# Substitutions in a minibinder against oligoribonuclease

A tryptophan stands out at this site on oligoribonuclease, the enzyme that degrades very short RNAs. Both helices of a 65-residue minibinder meet its indole ring, and the first continues toward a patch of charged target residues.

Target sequence: MSKLDNQNLIWIDLEMTGLDPEKERIIEVATIVTDKDLNILAEGPVLTVHQSNDLLNKMSDWCIKTHTENGLIERVKQSKLTERAVELQTIDFLKQWVPKGASPICGNSVAQDKRFLYKYMPDLADYFHYRHLDVSTLKELARRWKPDMLNAFNKKNTHLALDDIRESIEELKFYRTHFINLEK

Starting binder: RPLTDAERDQIARSLQYFIYRNRDEVDDAVWKASQTGSGELAFQYMYNAFKPFLEFLKEYLERVQ

Co-folded model of the target and the binder:
């Protein structure tokens, strides 16, 4: 049962054809909603954007290899969803859980995701508050201030969109317990 | 023979994408390498993080010859 709450958090991960948003396109979007305490409330749809064969063939060879091996290229070719359709379906999921503008964009290295969203899915980009909850910021601080704690964190390396989001949430929970001093 | 401009671009773009997609593994390897005090262990941490790309690069270079 959905619960709309202005303190809920939207976690997002994108897959792209490359790194330059002027030349590359979004091919997959996944989201998870948590409450303020990082309990997962809902996992959103994993939505694949159709892109032309011409666009896909211009990817770097490593990028083609990677997306072919994980089956994403085939899903892109078979998808009937445009960028706009994926954007709208993602928003339809999010609005059941989080009011527009309430959540920062949450994830790992989210500035890159935001560059693509501003260009290709601007309504989804505008659904977030302008601030970021970037777990990598805490990782940079932990690396400098408490490096031995960081060595104890074990990361599963699955490279699947929802799994990558789940790993970011677990990483933030790890930092909450071991790095952030929430008075005992 | 020397690589063409297009072949160098393929390698560069592939490397940039590899590093971005695997940034946590790369950053973790750099951190571990910085902490060991051992050049041999530091090399091993870095090699393990980049091994998939190095195998790709080897295959690519063999193919373009």
């Amino acid at each position: 049962m959905s619960k709309l709450d202005n303190q809920n958090l939207i976690w997002i991960d994108l897959e792209m054809t490359g790194l330059d948003p002027e030349k590359e396109r979004i091919i997959e979007v996944a989201t998870i909603v948590t409450d303020k305490d990082l309990n997962i409330l809902a996992e959103g749809p994993v939505l694949t954007v159709h892109q032309s064969n011409d666009l896909l063939n211009k990817m770097s060879d490593w990028c083609i290899k990677t997306h072919t091996e994980n089956g994403l290229i085939e899903r892109v070719k078979q998808s009937k969803l445009t960028e706009r359709a994926v954007e709208l379906q993602t928003i339809d999921f999010l609005k059941q859980w989080v009011p527009k503008g309430a959540s920062p964009i949450c994830g790992n290295s989210v500035a890159q995701d935001k560059r693509f969203l501003y260009k290709y899915m601007p309504d989804l980009a505008d659904y977030f508050h302008y601030r970021h909850l970037d777990v990598s910021t805490l990782k940079e601080l932990a690396r400098r201030w408490k490096p031995d704690m960081l060595n104890a964190f074990n990361k599963k390396n699955t490279h699947l969109a929802l799994d990558d989001i789940r790993e970011s949430i677990e990483e933030l929970k790890f930092y909450r317990t071991h790095f952030i001093n929430l008075e005992k | 023979r020397p690589l063409t401009d297009a072949e160098r671009d393929q390698i560069a773009r592939s490397l940039q994408y590899f590093i971005y997609r695997n940034r946590d593994e790369v950053d973790d390897a750099v951190w571990k390498a910085s902490q060991t005090g051992s050049g041999e262990l530091a090399f091993q941490y870095m090699y393990n993080a980049f091994k998939p790309f190095l195998e790709f690069l080897k295959e690519y270079l063999e193919r373009v010859q």

All structures and outcomes here are computed predictions, not measured results. Each mutant carries substitutions in the binder and is compared with the running best from which it is made, initially the starting design.

## 1. Y60E

Binder Tyr60, in helix 2, only grazes target Asp61. The mutant scores above the starting design and becomes the running best. Glu60 rests against Asp61, while binder Phe56 gains contact with target Lys65 and binder Trp31 loses target Pro147. Neighboring carboxylates should repel, so the local contacts do not explain the gain.

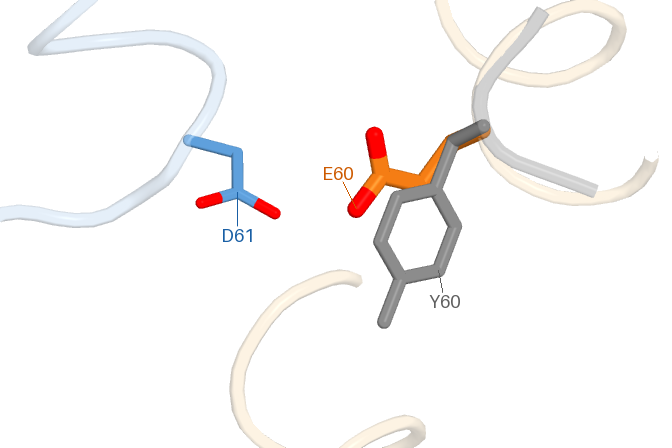
Y60E beside target Asp61, with the old side chain gray, the new one orange and the target blue. Here and below, any dashes link polar atoms that lie close in one sampled model; some don't hold up in repeat predictions, and the text doesn't count them.

## 2. R21L+D24N+D27A

In helix 1, binder Arg21 forms a salt bridge with target Glu15 and a hydrogen bond with target His159. Binder Asp24 pairs with target Lys139 and Lys155, and binder Asp27 lies near target Glu140. The calculation disfavors the combination. Leu21 lies against target Thr66 and His159, Asn24 touches Lys139, and Ala27 brushes target Arg143. Losing the lysine salt bridges may be costly, but that effect is not isolated.

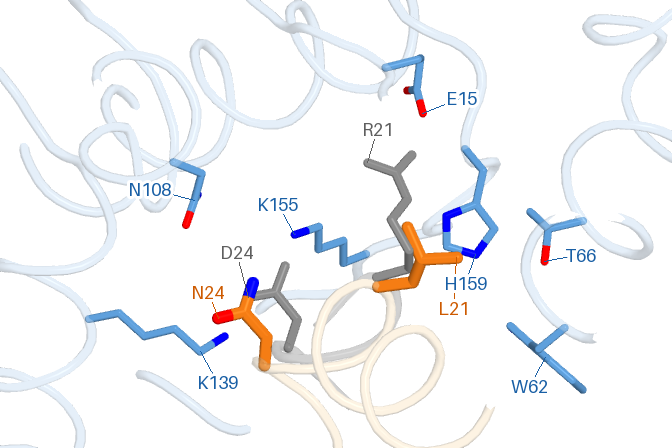
R21L and D24N with target Glu15, Thr66, Lys139, Lys155 and His159.

## 3. D24E

Binder Asp24 bridges target Lys139 and Lys155, close to target Glu171. Lengthening it gives a mutant that scores below the running best. Glu24 keeps both salt bridges and the same acidic neighbor, so the contacts offer no clear cause. The shorter, less flexible aspartate may simply fit better.

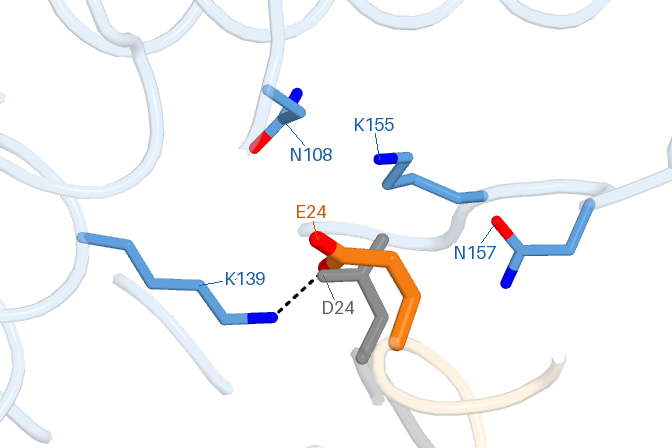
D24E with target Asn108, Lys139, Lys155 and Asn157.

## 4. F53L+E60I

In helix 2, binder Phe53 leans on target Trp62, and binder Glu60 on target Asp61. This pair is disfavored. Leu53 still reaches Trp62, but Ile60 hardly meets Asp61, and binder Arg63 loses its salt bridge to that residue. Binder Arg21 also loses its hydrogen bond to target His159. Either the missing aromatic ring or the lost polar contacts could be responsible.

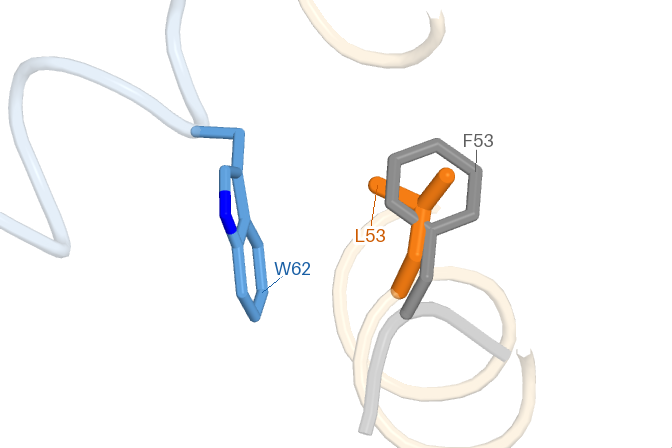
F53L beside target Trp62.

## 5. D27A

Binder Asp27 sits near the like charge of target Glu140. With alanine there, the design scores below the running best. Ala27 makes only glancing contact with target Arg143, while binder Trp31 loses its packing against Arg143 and binder Arg23 its packing against target Ser109. Aspartate may help position these neighbors, outweighing any repulsion.

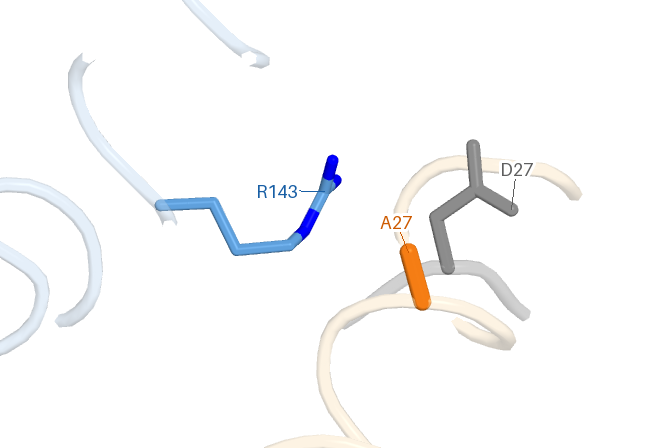
D27A beside target Arg143.

## 6. Q10D+Y17F+E25D

Binder Gln10 touches target Ser60 and hydrogen-bonds to the backbone of target Asp61. Binder Tyr17 nestles among target Gly18, Leu19, Trp62 and Cys63 and hydrogen-bonds to target His67, while binder Glu25 skims target Asn157. The calculation favors this mutant, and all three substitutions carry forward.

Asp10 keeps the backbone bond despite the nearby charge of Asp61, Phe17 keeps the ring packing without the His67 bond, and Asp25 remains marginal. The tyrosine hydroxyl appears dispensable, though no single substitution can be credited.

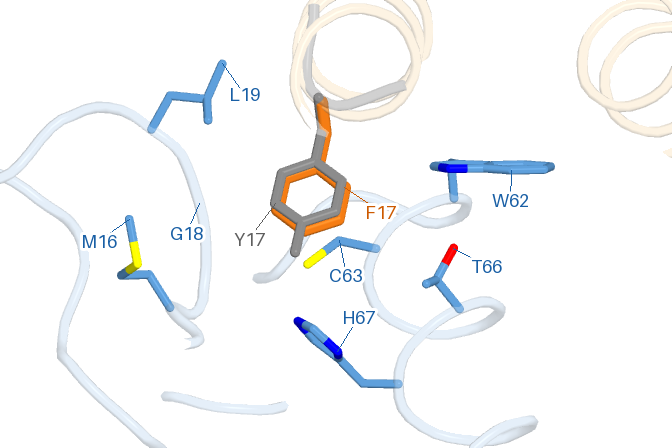
Y17F among target Gly18, Leu19, Trp62, Cys63 and His67.

## 7. F18V+D25F+E60H

Binder Phe18 contacts target Trp62, binder Asp25 just reaches target Asn157, and binder Glu60 adjoins target Asp61. The mutant scores far below the running best and cannot be placed reliably on the target. Valine may cover Trp62 poorly and suits a helix less well, but the other substitutions could matter as much.

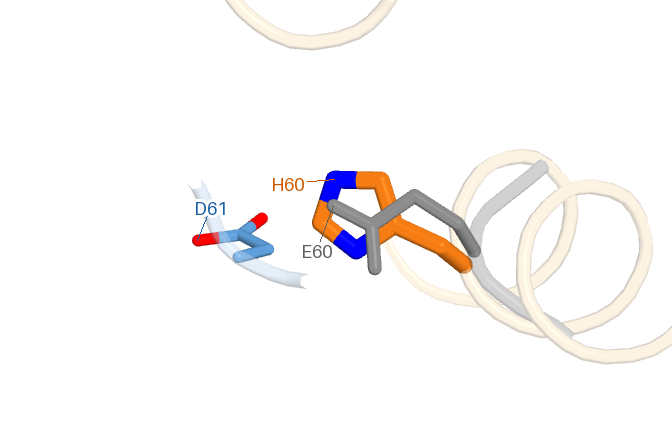
E60H beside target Asp61.

## 8. R13W+F17L

Binder Arg13 hydrogen-bonds to the backbone of target Lys58 and lies along target Ser60. Binder Phe17 fills the hollow by target Leu19 and Trp62. The calculation strongly disfavors this pair, leaving the binding mode uncertain. Tryptophan probably cannot reproduce arginine's flexible polar reach, and leucine lacks a flat ring for the hollow. Either could account for the drop.

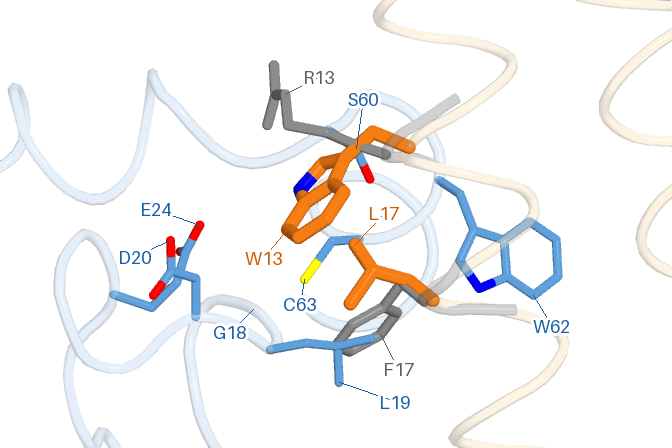
F17L and R13W with target Gly18, Leu19, Ser60, Trp62 and Cys63.

## 9. R13N+D27T

Binder Arg13 reaches the target backbone at Lys58, and binder Asp27 neighbors target Glu140. The result falls far below the running best, with no dependable model of the complex. Asparagine may be too short for the backbone bond, and beta-branched threonine may weaken helix 1.

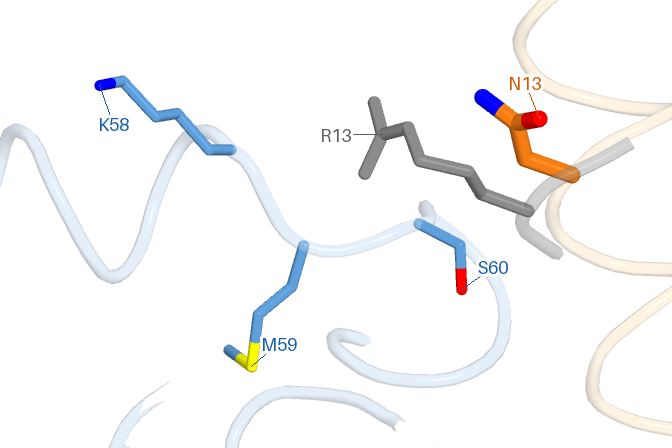
R13N with target Lys58, Met59 and Ser60.

## 10. E60Y

This substitution restores tyrosine where binder Glu60 touches target Asp61. The mutant scores about level with the running best, which keeps Glu60. Tyr60 also contacts Asp61, and binder Tyr20 gains contact with target Ser109. Glutamate's earlier advantage apparently depends on the surrounding sequence.

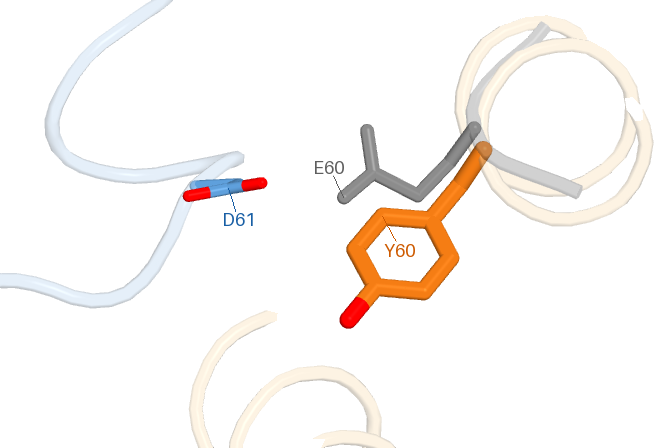
E60Y beside target Asp61.

## 11. D10Y

Binder Asp10 sits against target Ser60 and Asp61, hydrogen-bonding to the latter's backbone. Tyrosine is heavily disfavored, and no trustworthy arrangement of the two chains emerges. Because glutamine and aspartate both make that bond, the likely need is a modestly sized polar side chain, with little room for a ring.

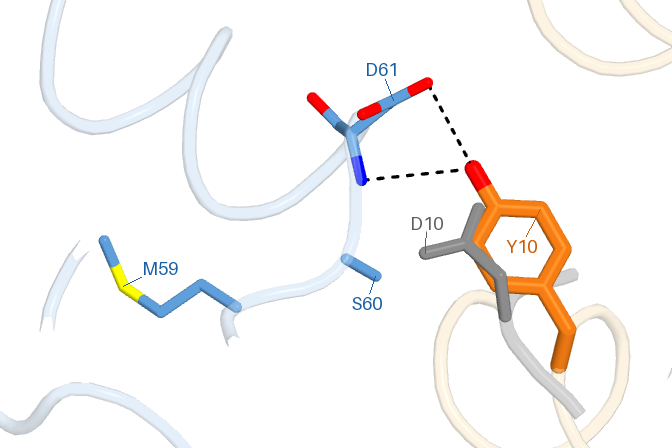
D10Y with target Met59, Ser60 and Asp61.

## 12. R13A+W31D

Binder Arg13 engages target Lys58 and Ser60, while binder Trp31 lies against target Arg143. The double substitution scores below the running best. Ala13 loses the backbone bond and scarcely reaches Ser60, and Asp31 forms a salt bridge with Arg143. The new charge pair seems insufficient to replace what the two large side chains provide.

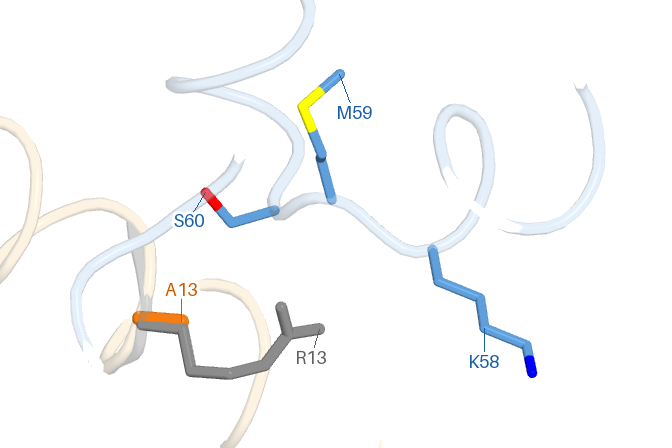
R13A with target Lys58, Met59 and Ser60.

## 13. R21Q+E60Y

Binder Arg21 pairs with target Glu15 and touches target Thr66 and His159, and binder Glu60 meets target Asp61. Favored by the calculation, this mutant becomes the running best. Gln21 gives up the salt bridge, retains the packing and gains hydrogen bonds to target Trp62 and Thr66. Tyr60 stays against Asp61.

E60Y alone is about neutral in the same background, so R21Q probably supplies the gain. Its amide can both donate and accept hydrogen bonds, which may suit this spot better than a charge.

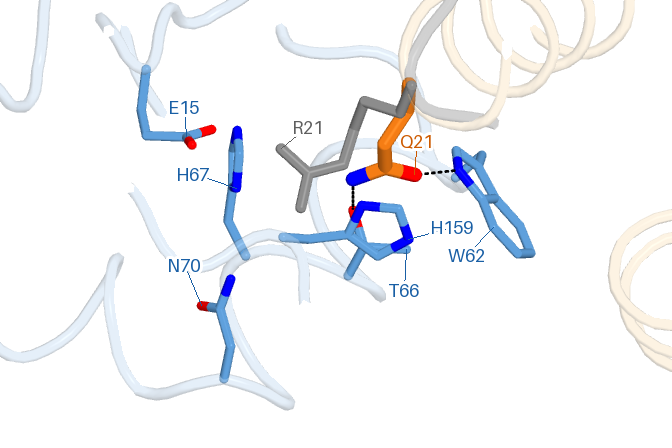
R21Q with target Glu15, Trp62, Thr66 and His159.

## 14. F17S+D24E+F53M

Binder Phe17 contacts target Gly18, Leu19, Trp62, Cys63 and His67. Binder Asp24 pairs with target Lys139 and Lys155, and binder Phe53 flanks Trp62. This mutant scores far below the running best. Glu24 and Met53 keep their partners, but Ser17 hardly touches the hollow, and binder Ser14 loses hydrogen bonds to target Ser60 and Asp61. Emptying the hollow is a plausible cause, although D24E is also disfavored alone.

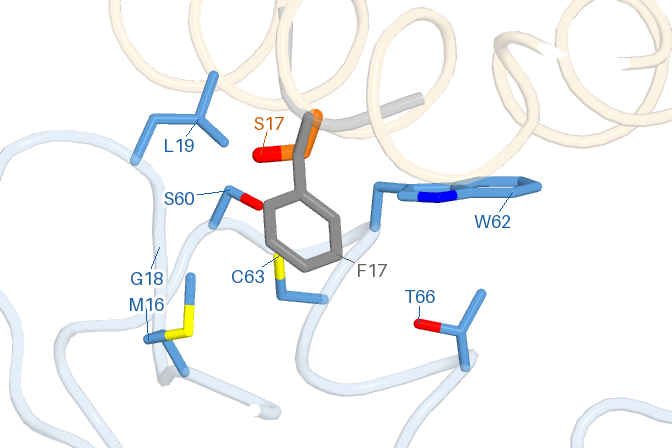
F17S among target Gly18, Leu19, Ser60, Trp62 and Cys63.

## 15. R23S+D27W+W31Y

Binder Arg23 hydrogen-bonds to target Asn108 and Ser109, binder Asp27 lies near target Glu140, and binder Trp31 covers target Arg143 and Pro147. The calculation disfavors the set. Ser23 finds no lasting partner, Trp27 only grazes Arg143, and Tyr31 preserves the ring contacts. Binder Arg13 and Ser14 also lose bonds to the target backbone. Serine's short reach may contribute, though the effects cannot be separated.

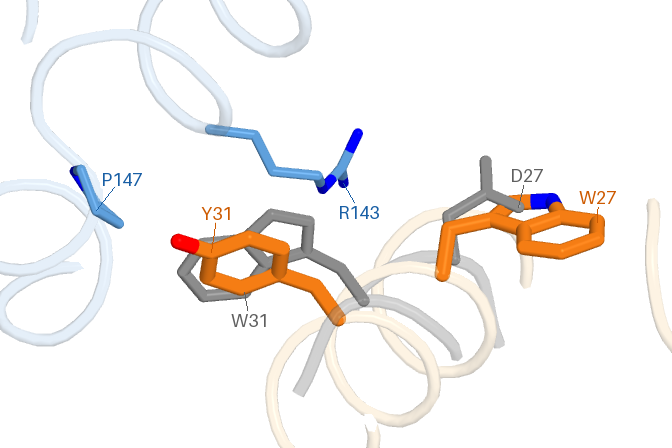
W31Y and D27W with target Arg143 and Pro147.

## 16. P52V+F56M

In helix 2, binder Pro52 lightly touches target Trp62, and binder Phe56 spans target Asp61, Trp62 and Lys65. The pair is strongly disfavored. Val52 now sits against Trp62, while Met56 keeps Trp62 and Lys65 but loses Asp61. These modest changes hardly explain so large a drop. The rigid ring or the backbone shape imposed by proline may matter.

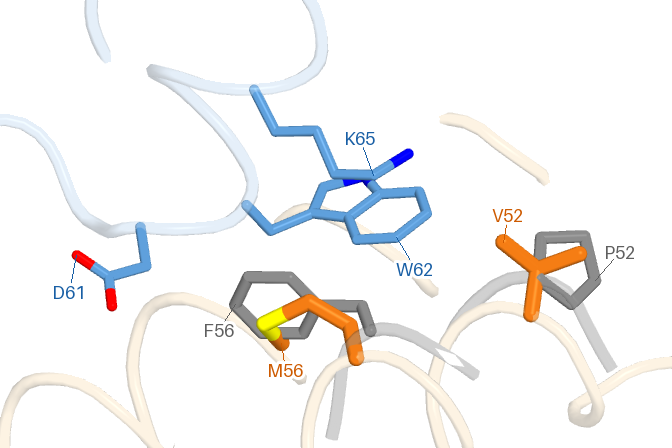
F56M and P52V with target Asp61, Trp62 and Lys65.

## The overall best

Mutant 13 is the overall best, scoring far above the start with a confidently predicted interface. It carries Q10D+Y17F+R21Q+E25D, and position 60 is back to tyrosine.

Final binder: RPLTDAERDDIARSLQFFIYQNRDDVDDAVWKASQTGSGELAFQYMYNAFKPFLEFLKEYLERVQ

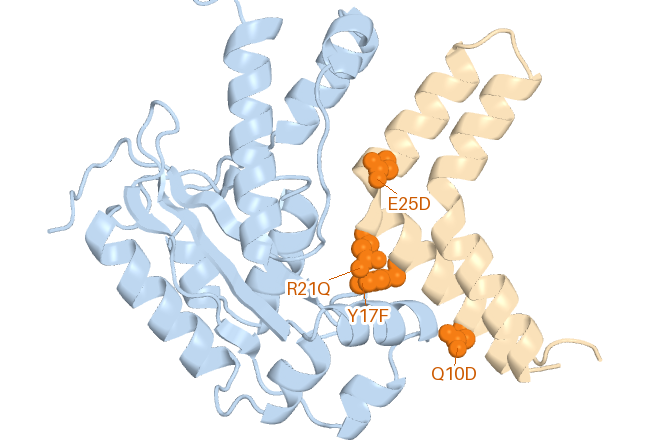
The final complex, with the target pale blue, the binder pale orange and side chains that differ from the start as orange spheres.

## What this target wants from a binder

The predictions favor aromatic packing around target Trp62. Binder Phe17 fills the adjoining hollow, supported by binder Phe18, Phe53 and Phe56. Every mutant that removes one of these rings scores lower, though each also carries other substitutions.

Around that core, the favored design uses polar side chains of suitable reach. Binder Asp10, Arg13 and Ser14 hydrogen-bond to the target backbone between Lys58 and Trp62, binder Gln21 to target Trp62 and Thr66, and binder Arg23 to target Asn108 and Ser109. At the charged patch, binder Asp24 and Asp28 between them pair with target Lys139, Arg143 and Lys155, while binder Trp31 covers target Arg143 and Pro147. Binder position 60 accepts glutamate or tyrosine.

The calculations argue against a bulky ring at binder position 10, a longer acid at 24 and alanine at 27, and less directly against replacing binder Arg13. Charge pairing alone is a poor guide here: the best predicted design gives up a salt bridge at position 21 and keeps several acids close to acids on the target.